The target was a DUF3010 domain-containing protein from Gammaproteobacteria.

Target sequence: MKICAVELRSNEAVICLLSKSNGLFDIPECRAQKFIMQDSLNNEEMKKFQQTFQKLLNDYNVDRVVIRTRETRGKFAGSAVGFKLEAALQLIDGVEVDFMTNQEIKERLKRNPLGIEFRATGLRQFQEAAFMTGYAYLSK

Starting nanobody, numbered sequentially along the chain: QVQLVESGGGLVQPRGSLRLSCAASGFTFSNYYMSWYRQAPGKEREMVSTISSSGGRINYSDSVKGRFTISRDNAKNTVYLHMNSLKPEDTAVYYCNALLNPNLPWGQGTQVTVSS

Folding the sequences together gives this model.
Amino acid sequence: MKICAVELRSNEAVICLLSKSNGLFDIPECRAQKFIMQDSLNNEEMKKFQQTFQKLLNDYNVDRVVIRTRETRGKFAGSAVGFKLEAALQLIDGVEVDFMTNQEIKERLKRNPLGIEFRATGLRQFQEAAFMTGYAYLSK
Amino acid sequence: QVQLVESGGGLVQPRGSLRLSCAASGFTFSNYYMSWYRQAPGKEREMVSTISSSGGRINYSDSVKGRFTISRDNAKNTVYLHMNSLKPEDTAVYYCNALLNPNLPWGQGTQVTVSS
């Protein structure tokens, strides 16, 4: 299974591809590390975000998108732009979107520690939360 | 059955060079991110270098950066570690494995000894 793990933060969708096949993990090559929404009130920008994301999923044969959840209310609620991007991803035809809560991620990482420092992956530091979401998801 | 066979170790003087090889079988080697690790006596195994399936993404630990070069040949199911400017601190048994997959069987490793 190849997944695109997503952390929505501020006006950005940070991504990381991961796969697990026959019990073996890998970090597939990917041309993109994040997508930035500059004006979420612009209809063409929102459409372009969705279309660009769909093309990435198709080009890399991604089976599933996995999104780290965010609070909808309170002091630590996710940004409104982030929820608009989340909805755009959920509406992509022909792609399955699953969610991981912070609690689920913590529990799975406890049972299945990464076993390496994140820097060993060669990913960008800002991708760590997306990577850990995908790793936890595949560790079920 | 997965098998990883390391070779190319030996005794070398400081500032010398060695080229390690790791032959892989029992899985589709060309699909996986590969790593070199090392373990000195009484110490924990540590990551040395990593290389993505295509060779497009490479990482080194700070202790070896600029001195070691990782490469791979997917047609031969082999990953390499070319070690230059060797120091006594590089003395260890060297192992390869697929990154993120410590449950794969480890090979016997290959001993590298840098005399002082």

Every structure and binding outcome here was predicted by computation, and none was measured.

## Mutant 1

The Tyr33→Lys + Arg57→Gln mutant was predicted to bind less avidly than its parent, the starting nanobody. In CDR1, Lys33 kept the hydrogen bonds to target Asp26 and Thr121 but lost the tyrosine's packing against target Ile27. In CDR2, Gln57 rested on target Glu29 instead of Gly122. Either loss could have mattered, and the parent stayed.

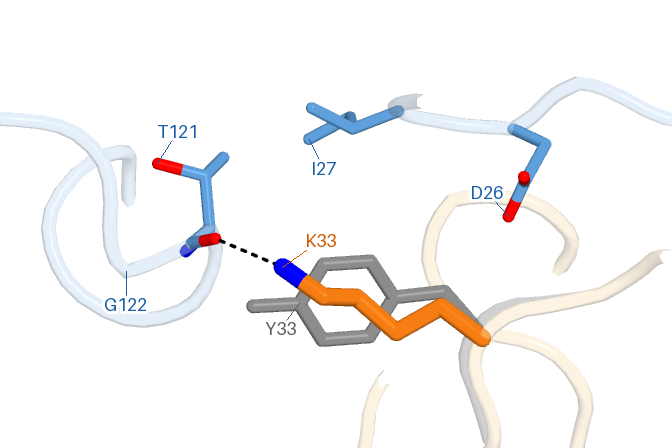
Tyr33→Lys is shown with target Asp26, Ile27, Thr121 and Gly122, with the old side chain gray, the new one orange and the target blue. Throughout, dashed lines are the polar contacts of just the one model drawn; the description keeps to bonds found in a majority of the models.

## Mutant 2

When introduced into the parent, Phe27→Tyr + Ser52→Thr severely impaired predicted binding. Binder Phe27 had leaned on target Leu24, and binder Ser52 had hydrogen-bonded to target Glu29. The additions were only a hydroxyl and a methyl, yet the mutant could not be placed reliably on the target, leaving no contacts to explain why.

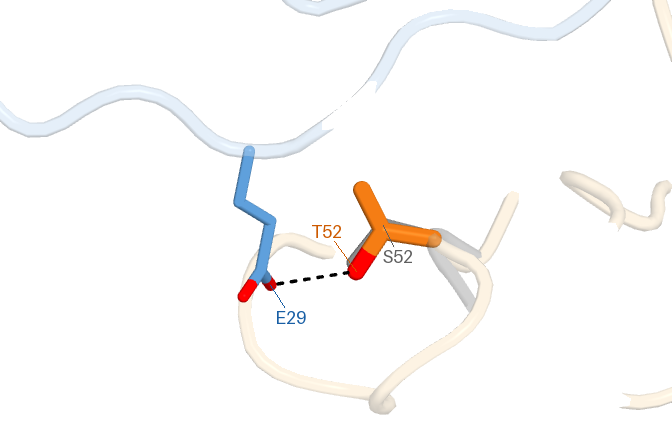
Ser52→Thr is shown beside target Glu29.

## Mutant 3

Bearing Tyr32→His + Leu99→Pro, the binder was expected to bind less strongly. Its Tyr32 had covered target Leu24, Phe25 and Asp26 and bonded to the backbone of Ser21, while its Leu99, in CDR3, had touched target Ile116. Proline restricts the backbone and may have distorted CDR3, but no dependable complex emerged to support that idea.

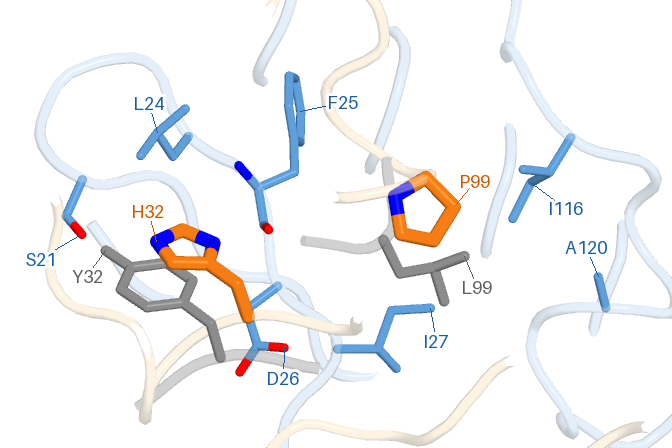
Tyr32→His + Leu99→Pro appear with target residues including Ser21, Leu24, Phe25 and Ile116.

## Mutant 4

The binder bearing Tyr33→Asn + Leu104→Trp was predicted to engage the target far less tightly than the parent. Its Tyr33 had met target Asp26, Ile27 and Thr121, and its Leu104 had lain against target Leu24. One side chain shrank and the other grew, but with the mutant's placement uncertain, neither could be singled out.

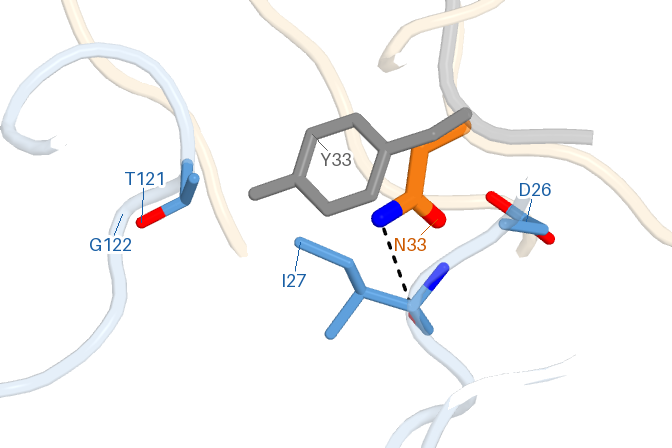
Tyr33→Asn is drawn among target Asp26, Ile27, Thr121 and Gly122.

## Mutant 5

For Tyr33→Ile + Leu99→Ser, the prediction was strongly unfavorable. Isoleucine had no hydroxyl to offer the backbone of target Thr121, and serine had little nonpolar surface for target Ile116. Those were plausible costs, although the model settled on no trustworthy arrangement in which to check them.

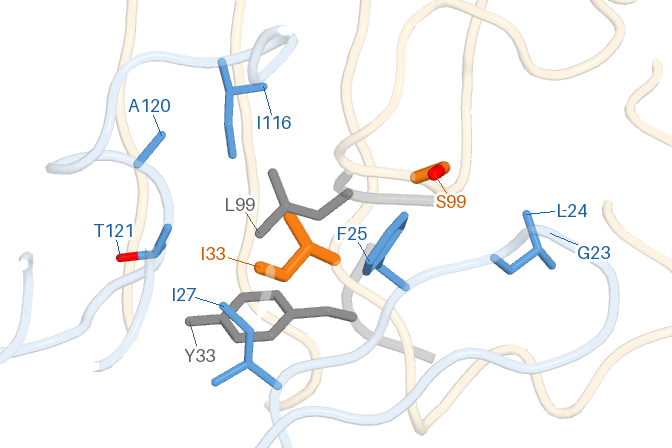
Tyr33→Ile + Leu99→Ser appear with target residues including Ile27, Ile116 and Thr121.

## Mutant 6

The Tyr32→Ile + Thr50→Ser + Gly56→Ile mutant was predicted to bind about as well as the parent. Ile32 retained only the contact with target Leu24, while Ser50 preserved the hydrogen bond to the backbone of target Ala120. Ile56 added packing against target Glu29, binder Asp62 gained a salt bridge to target Arg119, and binder Leu99 reached target Ala120. Gains and losses may have cancelled, and the changes were not kept.

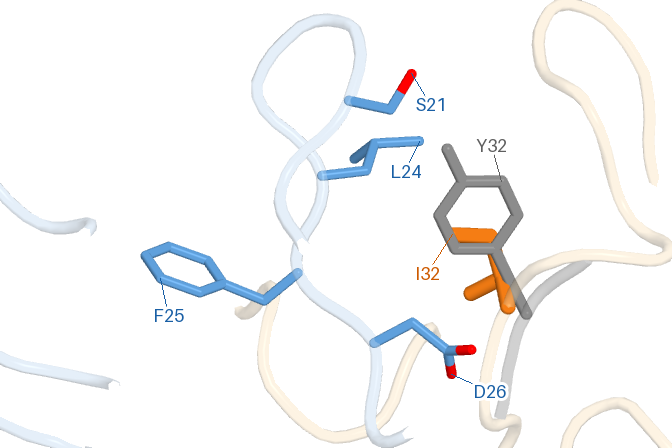
Tyr32→Ile is shown with target Ser21, Leu24, Phe25 and Asp26.

## Mutant 7

Introduced on its own, Tyr33→Ser greatly improved predicted binding. Serine gave up the tyrosine's contacts with target Ile27 and Thr121, but it kept the backbone hydrogen bond to target Asp26 and added another through its hydroxyl, a good partner for a carboxylate. Binder Arg57 now lay against target Ile27 and bonded to its backbone, and binder Asn59 reached target Gly122. The small side chain probably both suited the aspartate and made room for CDR2. This mutant became the parent.

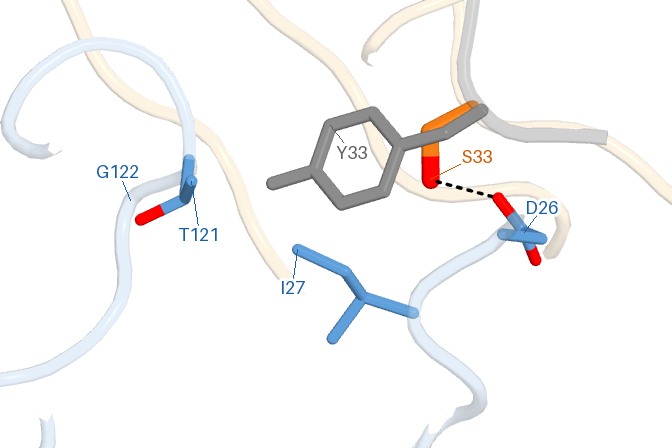
Tyr33→Ser is drawn among target Asp26, Ile27, Thr121 and Gly122.

## Mutant 8

Bearing Tyr32→Met + Ser54→Tyr, the binder was expected to bind more strongly than its new parent. The flexible Met32 stayed against target Leu24 and Asp26 while letting go of Ser21 and Phe25. Tyr54 replaced the serine's side-chain bond to target Glu29 with packing and a backbone bond, and binder Gly55 added another backbone bond. Cradling the glutamate with the loop's main chain may have helped, though neither change was tested alone. Both were carried forward.

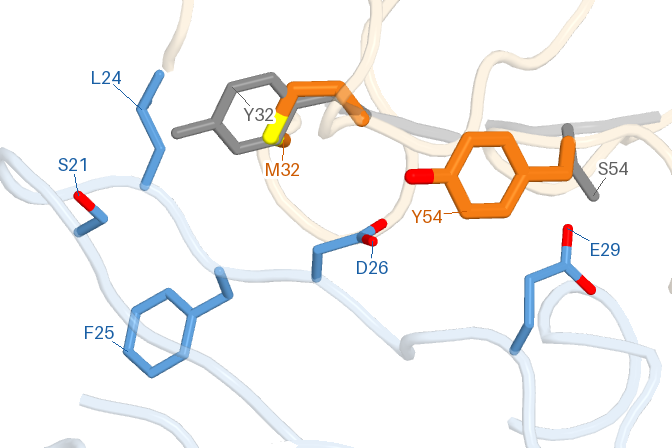
Tyr32→Met + Ser54→Tyr appear with target Ser21, Leu24, Phe25, Asp26 and Glu29.

## Mutant 9

With Phe27→Ile + Tyr54→Arg + Arg57→Trp, the modelled binder engaged the target less tightly than the parent. Its Ile27 still touched target Leu24, but Arg54 hardly reached target Glu29 despite their opposite charges, and binder Met32 lost target Asp26. Trp57 packed broadly yet lacked the arginine's hydrogen bonds to the backbone of target Ile27 and Thr121. Bulk apparently did not make up for the lost polar contacts.

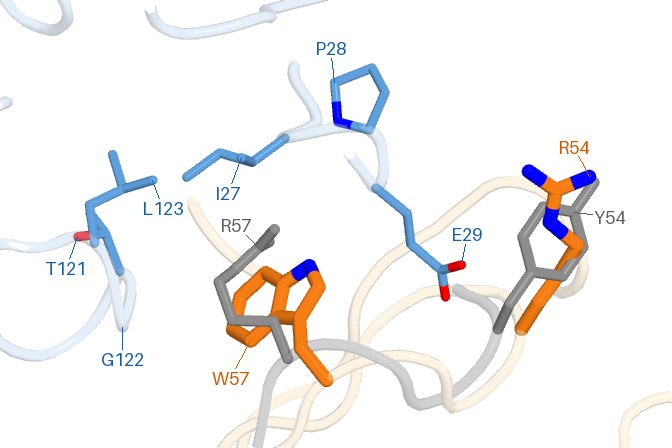
Tyr54→Arg + Arg57→Trp appear with target residues including Ile27, Glu29 and Thr121.

## Mutant 10

Gly55→Ser + Leu100→Ala was computed to be highly unfavorable. Binder Leu100 had nestled among target Phe25, Asp26, Ile27, Ile116 and Phe131, a mostly hydrophobic site that a methyl group could hardly fill. Replacing Gly55 may also have strained the turn that bonded to target Glu29. Both ideas remained inferences, since no reliable binding mode was found.

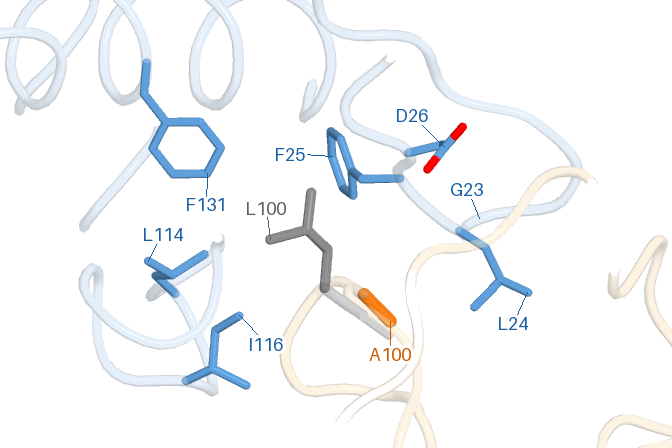
Leu100→Ala is shown with target residues including Phe25, Ile116 and Phe131.

## Mutant 11

The Tyr54→Asp + Leu99→Thr mutant was predicted to bind far less avidly than the parent. Asp54 put a negative charge beside target Glu29, and binder Gly55 and Gly56 lost their backbone bonds to that residue. Thr99 only grazed target Thr121, where leucine had packed, and binder Leu100 lost target Ile116. Charge repulsion and looser CDR3 packing probably both contributed.

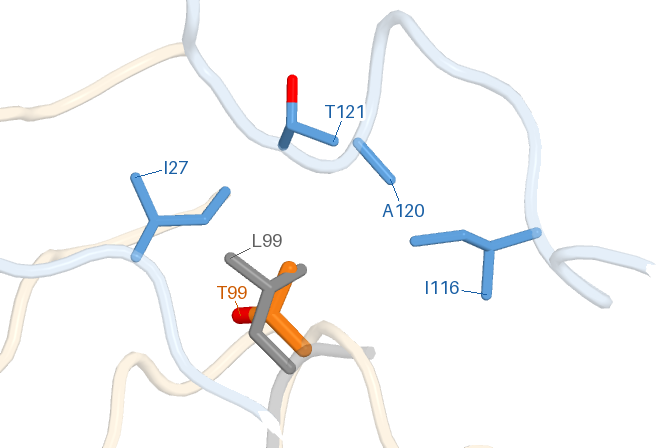
Leu99→Thr is drawn among target Ile27, Ile116, Ala120 and Thr121.

## Mutant 12

When introduced alone, Arg57→Phe impaired predicted binding. The arginine had bonded to the backbone of target Ile27 and Thr121, which a phenyl ring cannot do. Phe57 still touched target Gly122 and made a backbone bond to target Glu29, but binder Tyr54 and Gly55 lost theirs, and binder Asn59 lost its bond to target Arg119. This suggested that the arginine helped seat the whole loop.

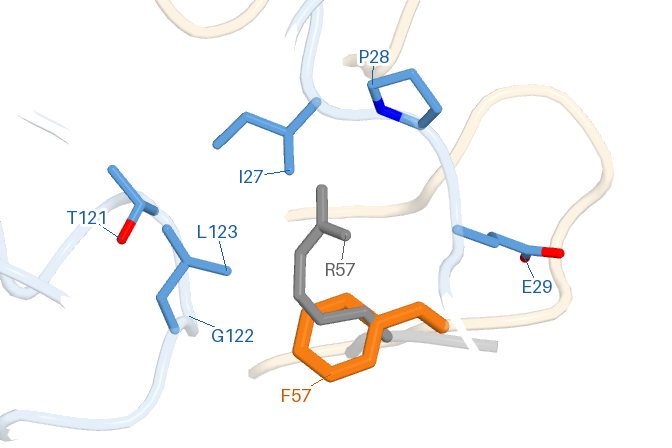
Arg57→Phe is shown with target residues including Ile27, Glu29, Thr121 and Gly122.

## Mutant 13

Bearing Gly56→Arg + Asn59→Gln + Pro102→Thr, the binder was expected to bind more strongly. Arg56 kept the backbone bond to target Glu29 and added packing and a salt bridge, while binder Ser52 took over from Tyr54 in pressing against that glutamate. Gln59 traded a hydrogen bond for packing at target Arg119, which now bonded to the backbone of binder Tyr60. Thr102 only brushed target Gly115, where proline had rested. The new charge pair was a plausible source of the gain, though it was not isolated. All three changes entered the parent.

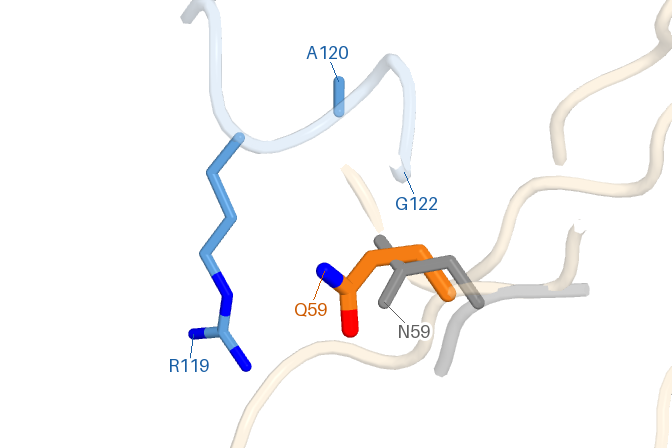
Asn59→Gln is drawn beside target Arg119, Ala120 and Gly122.

## Mutant 14

The binder bearing Ser33→Ile + Ser53→Glu + Gln59→Phe was predicted to engage the target much less tightly than the parent. Ile33 lost the hydroxyl bond to target Asp26, and Glu53 brought a negative charge close to both target Asp26 and Glu29. Phe59 lay against target Arg119 and Ala120, but binder Tyr60 lost its bond to that arginine. Repulsion and missing hydrogen bonds seemed to outweigh the new contacts.

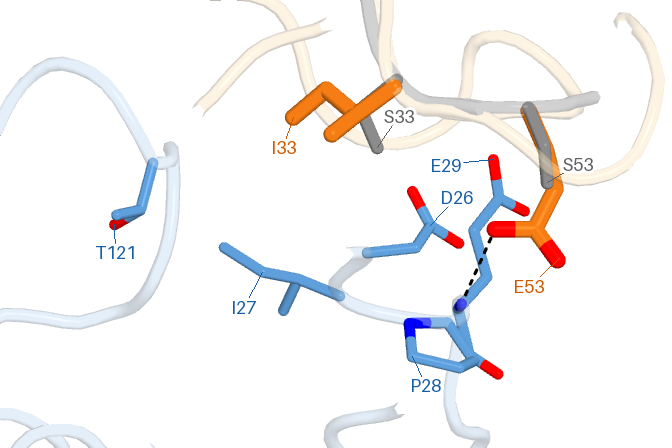
Ser33→Ile + Ser53→Glu appear with target Asp26, Ile27, Pro28, Glu29 and Thr121.

## Mutant 15

For Ser52→Gly + Ser53→His, the computed effect was strongly unfavorable. His53 made hydrogen bonds to target Asp26 and Glu29 and touched Pro28, far more than serine had done. However, Gly52 had no hydroxyl for target Glu29, and binder Gly55 lost its backbone bond there too. The existing network around the glutamate may have been worth more than anything the histidine added.

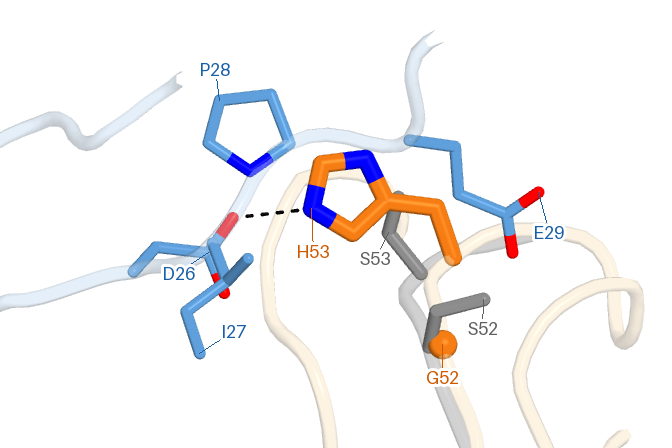
Ser52→Gly + Ser53→His appear with target Asp26, Ile27, Pro28 and Glu29.

## Mutant 16

The Ser33→Leu + Tyr54→Pro + Arg56→Val mutant was predicted to bind far less avidly than the parent. Leucine removed the hydroxyl that had met target Asp26, while proline removed a backbone NH and valine a positive charge beside target Glu29. Any of these could have mattered, but the modelled complex was too uncertain to interpret.

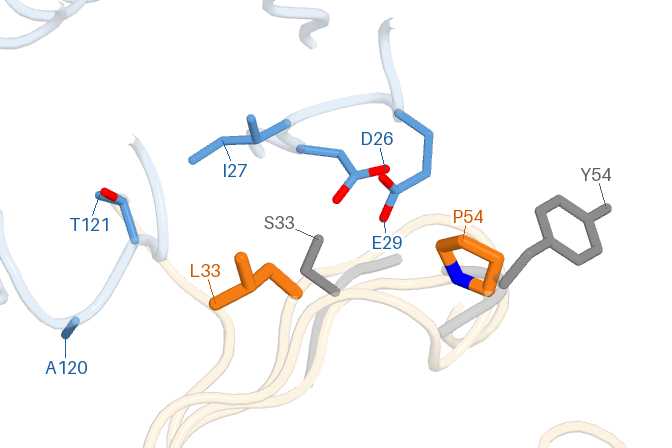
Ser33→Leu + Tyr54→Pro appear with target residues including Asp26, Ile27 and Glu29.

## Mutant 17

When introduced into the parent, Gln59→Tyr had essentially no effect on predicted binding. Tyr59 stayed against target Arg119 and exchanged target Gly122 for Ala120. Binder Met47 and Thr50 gained packing, whereas binder Tyr60 lost its backbone bond and binder Leu99 and Leu100 lost some packing. The trade appeared to be even, and the parent was retained.

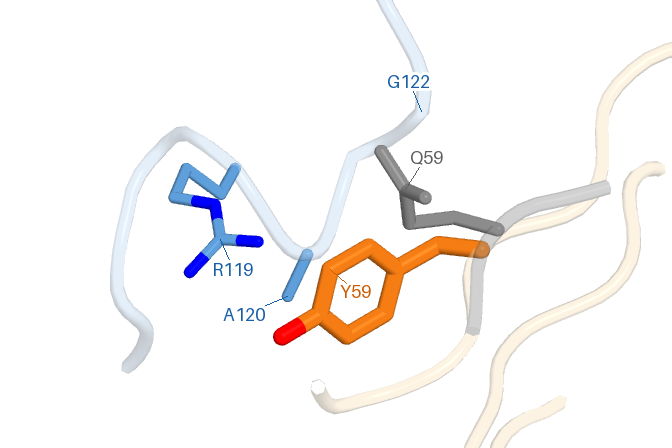
Gln59→Tyr is drawn beside target Arg119, Ala120 and Gly122.

## What the predictions favored

The best design was mutant 13, which had accumulated Tyr32→Met + Tyr33→Ser + Ser54→Tyr + Gly56→Arg + Asn59→Gln + Pro102→Thr. It was predicted to bind far better than the starting nanobody, through a confidently modelled interface.

Final sequence: QVQLVESGGGLVQPRGSLRLSCAASGFTFSNMSMSWYRQAPGKEREMVSTISSYGRRIQYSDSVKGRFTISRDNAKNTVYLHMNSLKPEDTAVYYCNALLNTNLPWGQGTQVTVSS

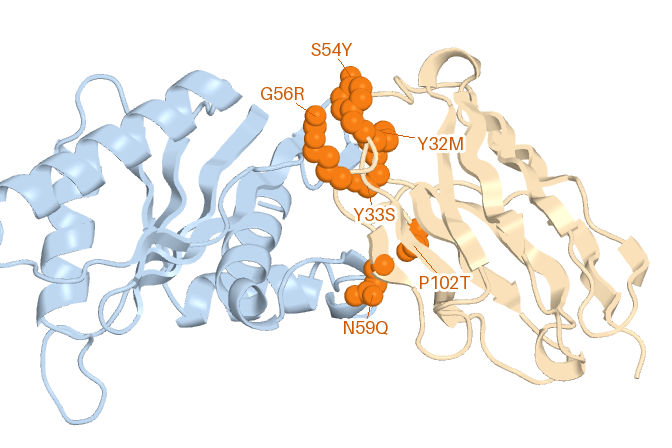
The whole final complex is shown with the target pale blue, the binder pale orange and the side chains that differ from the start as orange spheres.

The predictions favored a binder that offered hydrogen bonds to the target's acidic Asp26 and Glu29. A small hydroxyl side chain at binder position 33 served Asp26 and gave the only gain traced to a single change. Glu29 was held by binder Ser52, the backbone of positions 54 to 56 and a positive charge at 56. Next to these, binder Arg57 bridged the backbones of target Ile27 and Thr121, which aromatic replacements did not reproduce.

The predictions also favored keeping nonpolar cover, with binder Leu99 and Leu100 on the patch around target Ile116, and binder Phe27, Met32 and Leu104 around target Leu24. Polar residues completed the interface: binder Asn101 and Thr50 bonded to the backbones of target Phe25 and Ala120, respectively, and binder Asp62 paired with target Arg119. Binder position 59 accepted either glutamine or tyrosine.

The changes to avoid were acidic residues at binder positions 53 and 54, larger side chains at 33, loss of Ser52 or Arg57, and smaller replacements for Leu99 or Leu100. Most of those warnings came from combined changes, so they were less certain than the predicted preferences for serine at 33 and arginine at 57.